Nanobody mutations at a basic, partly nonpolar surface of deoxyribonuclease-2-beta

This site on an amniote deoxyribonuclease-2-beta sets arginines and lysines beside aromatic rings, leucines and polar loops. A binder must cover the nonpolar groups while accommodating the charges and hydrogen-bonding atoms among them. All structures here are computed, and the effect of each mutation is deduced from a prediction of the interface, not from measurement.

Target sequence: MPQLCARSRSSEIPSRHFTTLQSAQGQNFLHFAKSDFFLDDIFAAWMAQRLKTHLLTETWQRKRQELPSNCSLPYHVYNIKAIKISRQSYFSSYQDHAKWCISQKGTKNHWTCIGDLNRSPYQAFRSGGFICTQNRHIYHAFQGLVLYYENCSSGW

Starting nanobody: QVQLQESGGGLEQPGGSLRLSCATSGVSITSLDIGWYRQAPGKQRELVATFLAGIIELYADFVEGRFTISRDNAKNTVYLQMNGLRPEDTAVYYCHAEEFSPSGTFEREYWGQGTQVTVSS

Folding the sequences together gives this model.
């Protein structure tokens, strides 16, 4: 990464890192990594905009410590609120410690990202990241878990 | 100085095909997010297809498998193969590139002058 400093005439330290990765069988992955100097929502401010897709995010949400769904940028981020594991197993995102997102249903690009950051104010100050794939089988498996999500216009 | 030059637009019948080219100079296309936007009269410019990180193909939903983005790295050229053309595909098609630092920070974007695609109704 020899050229990161080319932008830092103001002595700013790089706050994020974007890398392509390739599996042994030639599948492409993207890696989004942020430091704690990137003081923003990795989903809304970066991943959705770079991937050029709306995202549905499933992360552990705690009352009063969650970021709402965000439609203020061209590519939206929506919070998943409940998932369905089987016909008889449901749970809300308040009970789920997983951290993933998918591109919005109906798009053809089929993004799935898995990582280590919750979508919350505390996590905006934490380093971490996501690895993303366009594998259709992975996408459809995760898309099938989504029971419902918070729309930006569904406030109370 | 980076330059993007589109070619290959024209008049076509519904169901027809066109191939757009974006000849790029001043930077390697493998270091860019590069692809195609379009703007119909009275509408906002919209993504058609692009390469993300030089290798991953993204398509707008309206493409519906009709268009294919491709590249020739040796010619430093990006293409859009447009099949199954419809009257609603009538627009100016722009080559567009985004340059990112190795850390993934947006640095610059570039636009070509555009090439007109017209599909008769």
């Amino acid at each position: 990464m020899p050229q990161l400093c080319a932008r830092s005439r103001s002595s700013e330290i790089p706050s994020r890192h974007f890398t392509t990765l390739q599996s042994a069988q030639g599948q492409n992955f993207l890696h989004f990594a942020k430091s704690d100097f990137f003081l923003d929502d990795i989903f809304a401010a970066w991943m959705a905009q770079r991937l050029k897709t709306h995202l549905l995010t499933e992360t552990w949400q705690r009352k009063r410590q969650e970021l709402p769904s965000n439609c203020s940028l061209p590519y939206h981020v929506y919070n998943i609120k409940a998932i369905k594991i089987s016909r008889q197993s449901y749970f809300s995102s308040y009970q789920d410690h997983a951290k993933w997102c998918i591109s919005q249903k109906g798009t053809k690009n089929h993004w799935t990202c898995i990582g280590d950051l919750n979508r919350s104010p505390y996590q905006a100050f934490r380093s971490g990241g996501f690895i993303c794939t366009q594998n259709r089988h992975i996408y459809h498996a995760f898309q099938g878990l989504v029971l419902y999500y918070e729309n930006c216009s569904s406030g109370w | 100085q980076v330059q993007l030059q589109e070619s290959g637009g024209g008049l076509e019948q519904p169901g027809g095909s066109l191939r757009l080219s974006c000849a790029t100079s001043g930077v390697s296309i493998t270091s860019l997010d590069i692809g195609w936007y379009r703007q119909a009269p009275g509408k906002q410019r919209e993504l058609v297809a692009t390469f993300l990180a030089g290798i991953i193909e993204l398509y707008a939903d309206f493409v519906e498998g009709r268009f294919t983005i491709s590249r020739d790295n040796a010619k430093n050229t990006v293409y859009l193969q447009m099949n199954g053309l419809r009257p609603e595909d009538t627009a100016v098609y722009y080559c567009h590139a985004e340059e990112f630092s190795p850390s993934g920070t947006f640095e610059r974007e570039y636009w070509g002058q555009g090439t007109q695609v017209t599909v008769s109704s």

Residues are numbered sequentially along each chain, not by an antibody scheme. Mutations are always in the binder, and each candidate is made from and compared with the template, the best design so far. Initially, binder CDR2 lies against target F18, T20, N28, L30 and W111, while binder D33 and E98 form salt bridges with target R50 and K52, respectively.

1. Next to the template, the L52W variant is predicted to bind far worse. In CDR2, L52 packs against target L30, R50 and W111, but with tryptophan there the model cannot place the binder reliably. The indole is probably too bulky for this space, and the leucine stays.

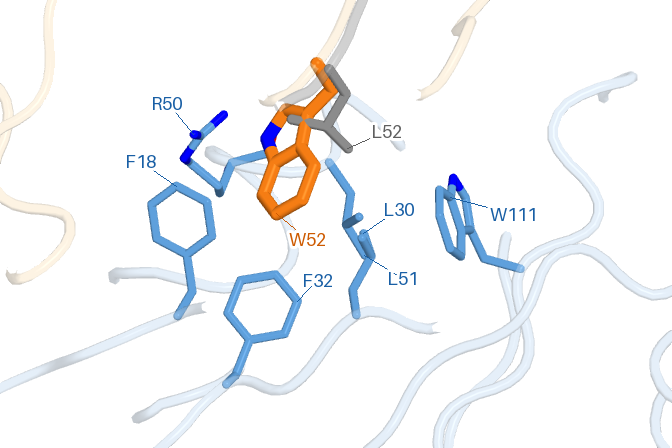
L52W near target L30, R50 and W111, with the old side chain gray, the new one orange and target residues blue. Throughout, dashed lines are the polar contacts of just the one model drawn; a bond that most other predictions lack is treated as absent in the text.

2. The D33Y variant loses a great deal of predicted affinity. The CDR1 aspartate pairs with target R50, whereas the tyrosine variant has no dependable docked position. Lost charge, added bulk or both could be responsible, and the mutation is discarded.

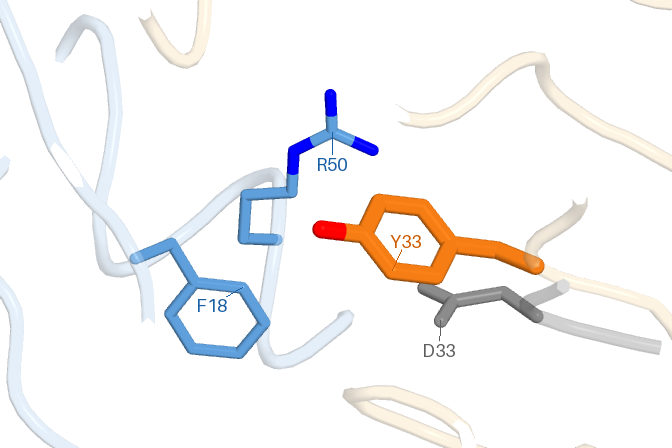
D33Y with target F18 and R50.

3. G104T makes predicted binding weaker and is not kept. In CDR3, G104 grazes target R16, F18, W46 and R50; threonine grazes only R16. The backbone hydrogen bond to target H17 passes from binder S103 to P102, and binder Y37 gains a bond to target K52. A branched residue may disturb a loop shape that glycine permits.

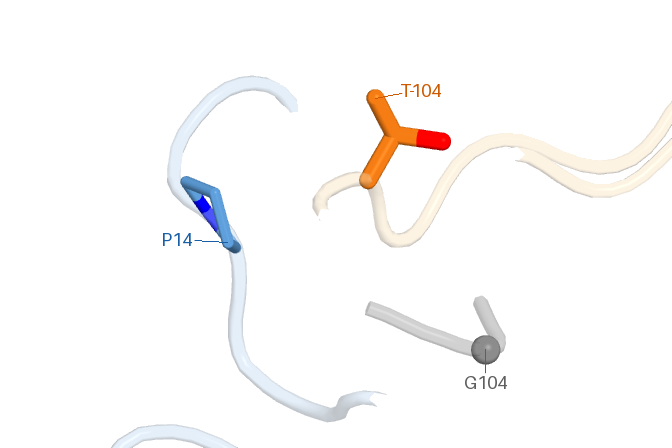
G104T near target P14, with the old binder laid onto the new pose.

4. In modelled binding, the D33Q variant falls far below the template. The salt bridge to target R50 gives way to a complex too uncertain to interpret. Glutamine is polar and smaller than tyrosine, which points toward the missing negative charge as a cause. D33 remains.

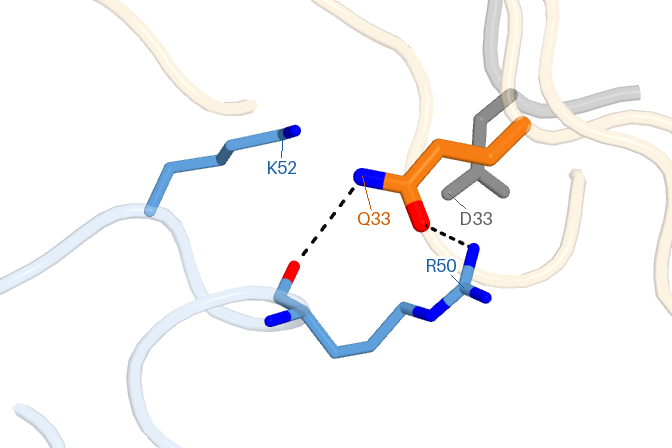
D33Q with target R50 and K52.

5. The modelled interface after L58Q is plausibly more stable, and this candidate becomes the template. In CDR2, leucine only packs against target K52, N109 and W111. Glutamine still rests on N109 but hydrogen-bonds to W111 and to the backbone of target L51 and K52, so its amide seems to satisfy polar groups that leucine cannot. Binder E57 also gains a backbone bond to target Q134, while binder L52 trades target L30 and R50 for K52.

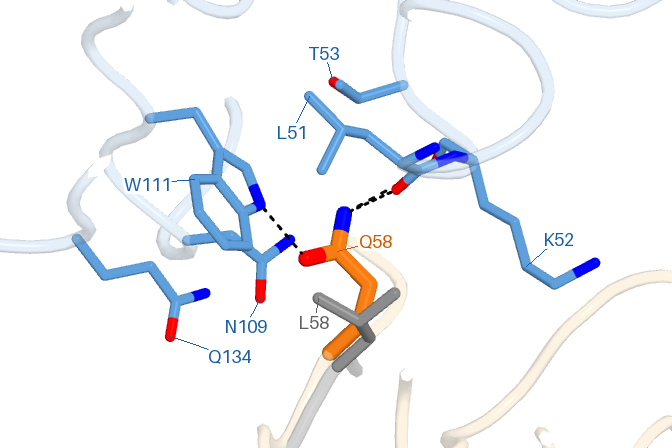
L58Q among target L51, K52, N109 and W111.

6. Compared with the template, the L52I+E99L+P102R variant is predicted to bind better, and all three mutations are carried forward. Binder position 52 goes from packing on target L51 and K52 to L51 alone. In CDR3, position 99 has no lasting contact before or after, and R102 skims target F18 where proline skimmed H17 and F18. Framework D61 loses a bond to the backbone of target T107. These contacts do not explain the gain, and no single mutation can be credited.

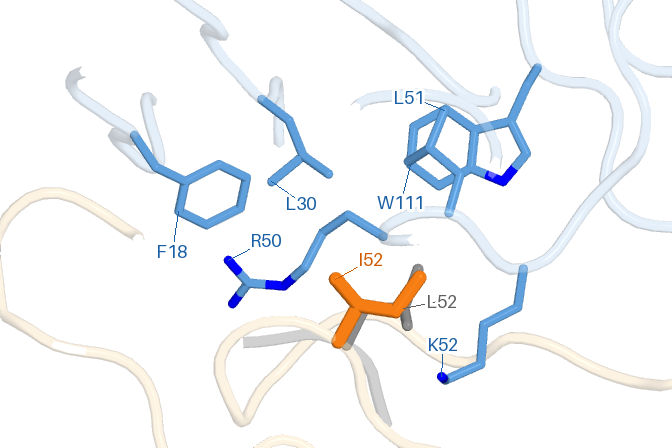
L52I with target F18, L30, R50, L51, K52 and W111.

7. The F100E variant suffers a large loss of computed affinity and is set aside. In CDR3, phenylalanine packs against target R50, while glutamate forms salt bridges with both R16 and R50. Backbone bonds from binder E57 to target Q134 and binder S103 to target F18 disappear. An aromatic face against arginine appears to be worth more here than new ion pairs, which are costly to remove from water.

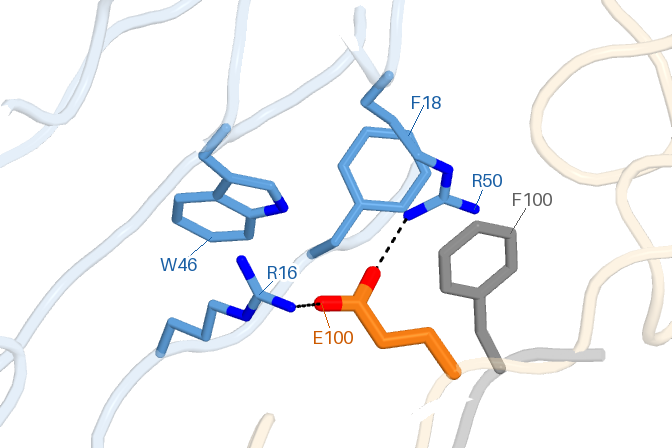
F100E with target R16, F18, W46 and R50.

8. D33Q, now on the updated template, makes predicted binding weaker. Glutamine hydrogen-bonds to the side chain and backbone of target R50 in place of the salt bridge. Binder Y37 and I52 pick up target K52, but binder E57 releases target Q134. Neutral hydrogen bonds apparently cannot replace the charge pair, so D33 stays.

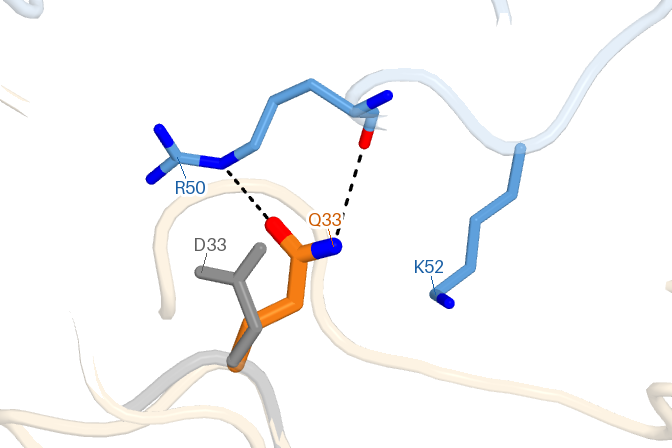
D33Q beside target R50 and K52.

9. The A53D variant's computed binding roughly matches the template's. This CDR2 residue packs against target F18 either way, and aspartate adds a hydrogen bond to target T20. That bond may just repay the cost of partly burying a carboxylate. The template keeps alanine.

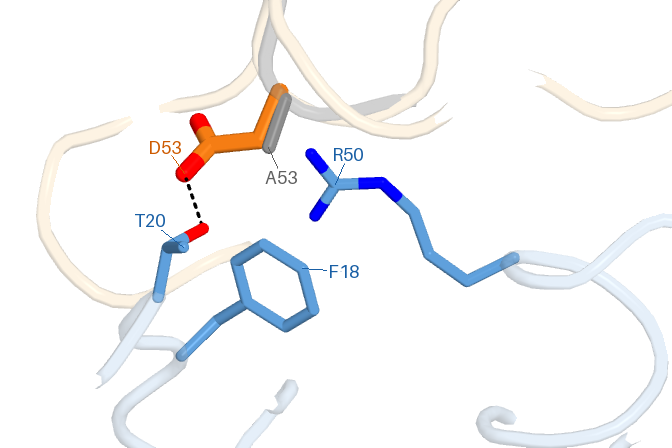
A53D with target F18, T20 and R50.

10. After A53M, the predicted interface is plausibly less stable, and the mutation is dropped. Methionine extends the packing from target F18 to T20, and binder I52 also reaches F18, but binder S103 loses its backbone pairing with that residue. A side chain longer than alanine or aspartate may crowd CDR3 away from the target strand.

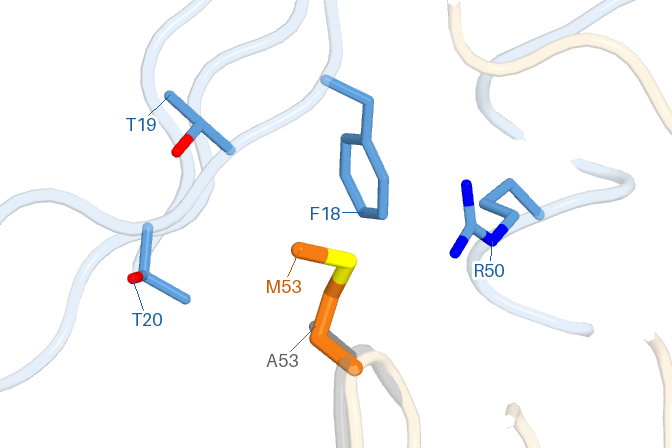
A53M with target F18, T19, T20 and R50.

11. Set against the template, the D33P variant is expected to bind far worse. Proline exchanges the salt bridge for a glancing contact with target R50. Binder I52 gains target R50 and W111, and binder Y37 gains target K52, but binder I55 leaves target T20 and the S103 backbone bond to target F18 breaks. Loss of the charge is again the likely cause, perhaps compounded by proline's rigidity. D33 is retained.

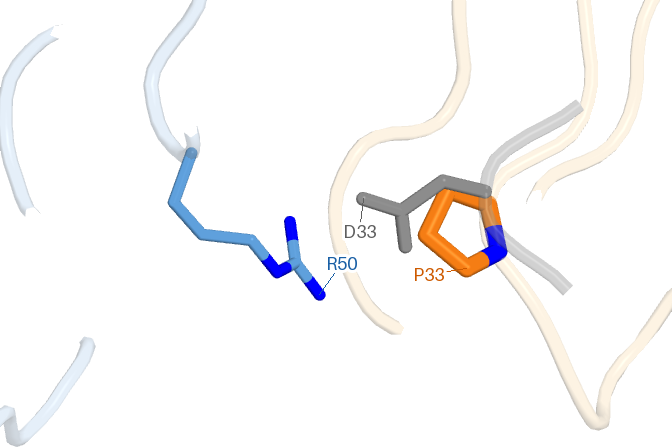
D33P beside target R50.

12. The Q58L variant loses predicted affinity. The restored leucine packs against target K52, N109 and W111 but cannot make glutamine's hydrogen bonds to W111 and the target backbone. With no other contact changing, this reversal supports a role for the amide, which is kept.

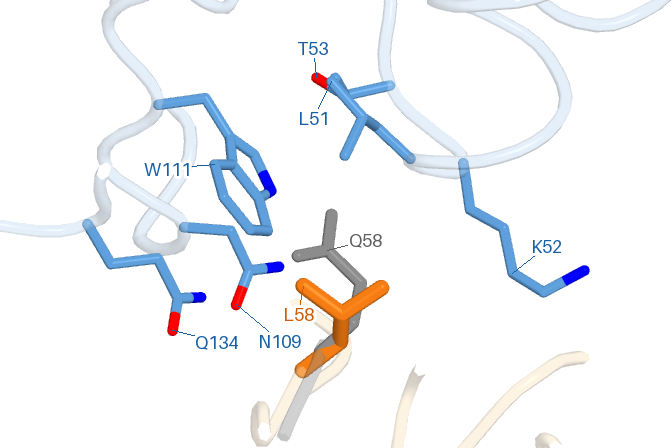
Q58L among target L51, K52, N109 and W111.

13. F100R makes modelled binding much weaker and is rejected. Packing on target R50 is replaced by a close approach of two positive charges. Binder I55 and E57 lose target T20 and Q134, although binder Y37 gains a bond to target K52. Repulsion may contribute, but glutamate also fares badly here, so loss of the ring is the likelier shared cause.

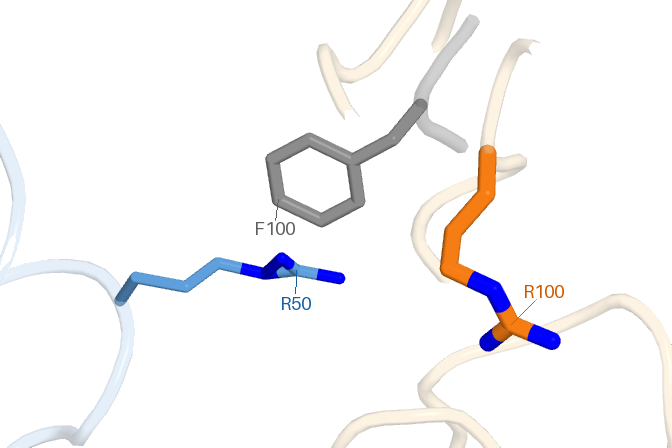
F100R beside target R50.

14. In predicted binding, the I56M variant outperforms the template and replaces it. Methionine preserves this CDR2 position's packing on target N28, L30 and W111 and also reaches Q134. Binder Q58 gives up its bond to the target L51 backbone and packs on target K52. The longer, unbranched side chain probably fits this largely nonpolar patch more fully.

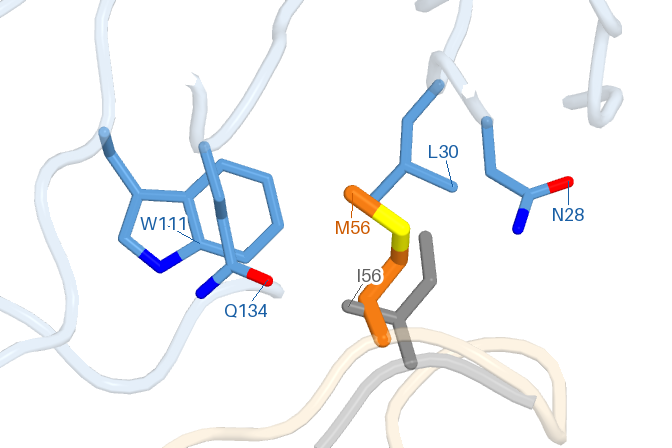
I56M against target N28, L30, W111 and Q134.

15. With Q58L on the M56 template, the computed interface is plausibly less stable. Leucine maintains packing on target K52 and N109 but forfeits the hydrogen bonds to the K52 backbone and W111. The preference for glutamine thus persists beside methionine, and Q58 stays.

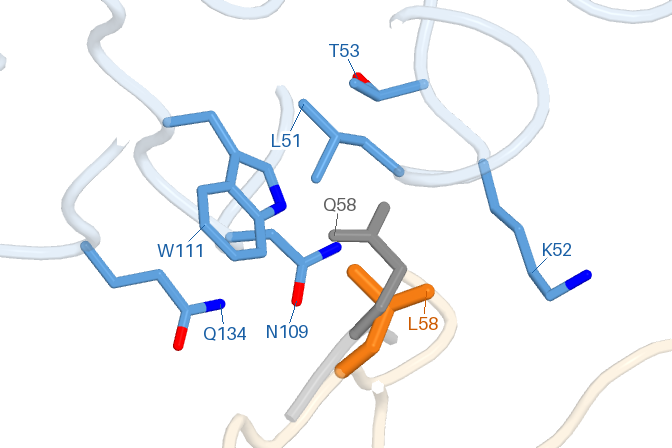
Q58L with target K52, N109 and W111.

16. Relative to the template, the Q58T variant is predicted to bind worse and is not adopted. Threonine hydrogen-bonds to target N109 and the L51 backbone, but loses glutamine's packing and its bonds to target K52 and W111. Polarity alone seems insufficient, and glutamine's reach probably matters too.

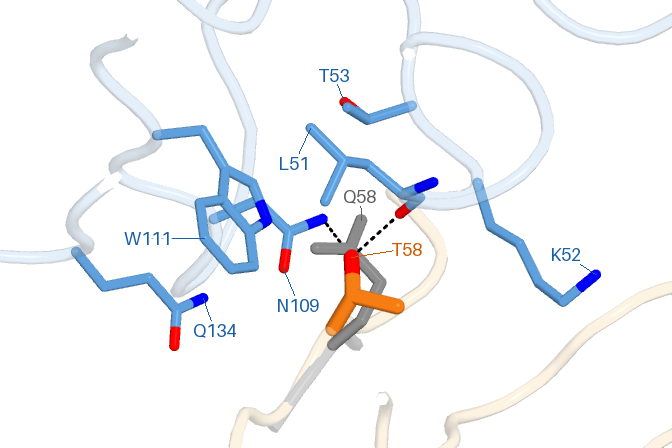
Q58T among target L51, K52, N109 and W111.

The best design overall is L52I+I56M+L58Q+E99L+P102R. It is predicted to bind far better than the starting nanobody, with a confidently modelled interface.

Final sequence: QVQLQESGGGLEQPGGSLRLSCATSGVSITSLDIGWYRQAPGKQRELVATFIAGIMEQYADFVEGRFTISRDNAKNTVYLQMNGLRPEDTAVYYCHAELFSRSGTFEREYWGQGTQVTVSS

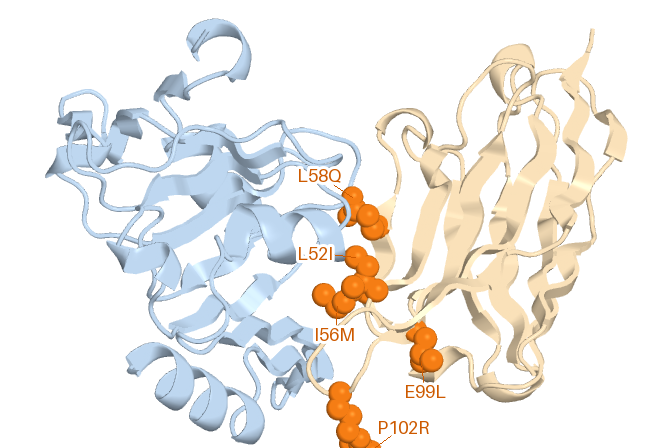
The whole final complex, with the target pale blue, the binder pale orange and side chains that differ from the start as orange spheres.

For this target, the predictions favor meeting its R50 with both a carboxylate at binder position 33 and an aromatic ring at 100. At binder position 58 they favor a long amide that hydrogen-bonds to target W111 and the backbone around K52. At 56 they favor a flexible nonpolar side chain spanning target N28, L30, W111 and Q134. Binder position 52 suits leucine or isoleucine, 53 accepts alanine or aspartate, and 104 prefers glycine to threonine. The salt bridge from binder E98 to target K52 is present in both the starting and final designs, but its contribution is untested.

The predictions argue against neutral replacements at binder position 33, either charge at 100, tryptophan at 52, methionine at 53, and leucine or threonine at 58. They also caution against added contacts that come at the expense of existing ones, since several weaker candidates lose the backbone bonds from binder S103 to target F18 or from binder E57 to target Q134.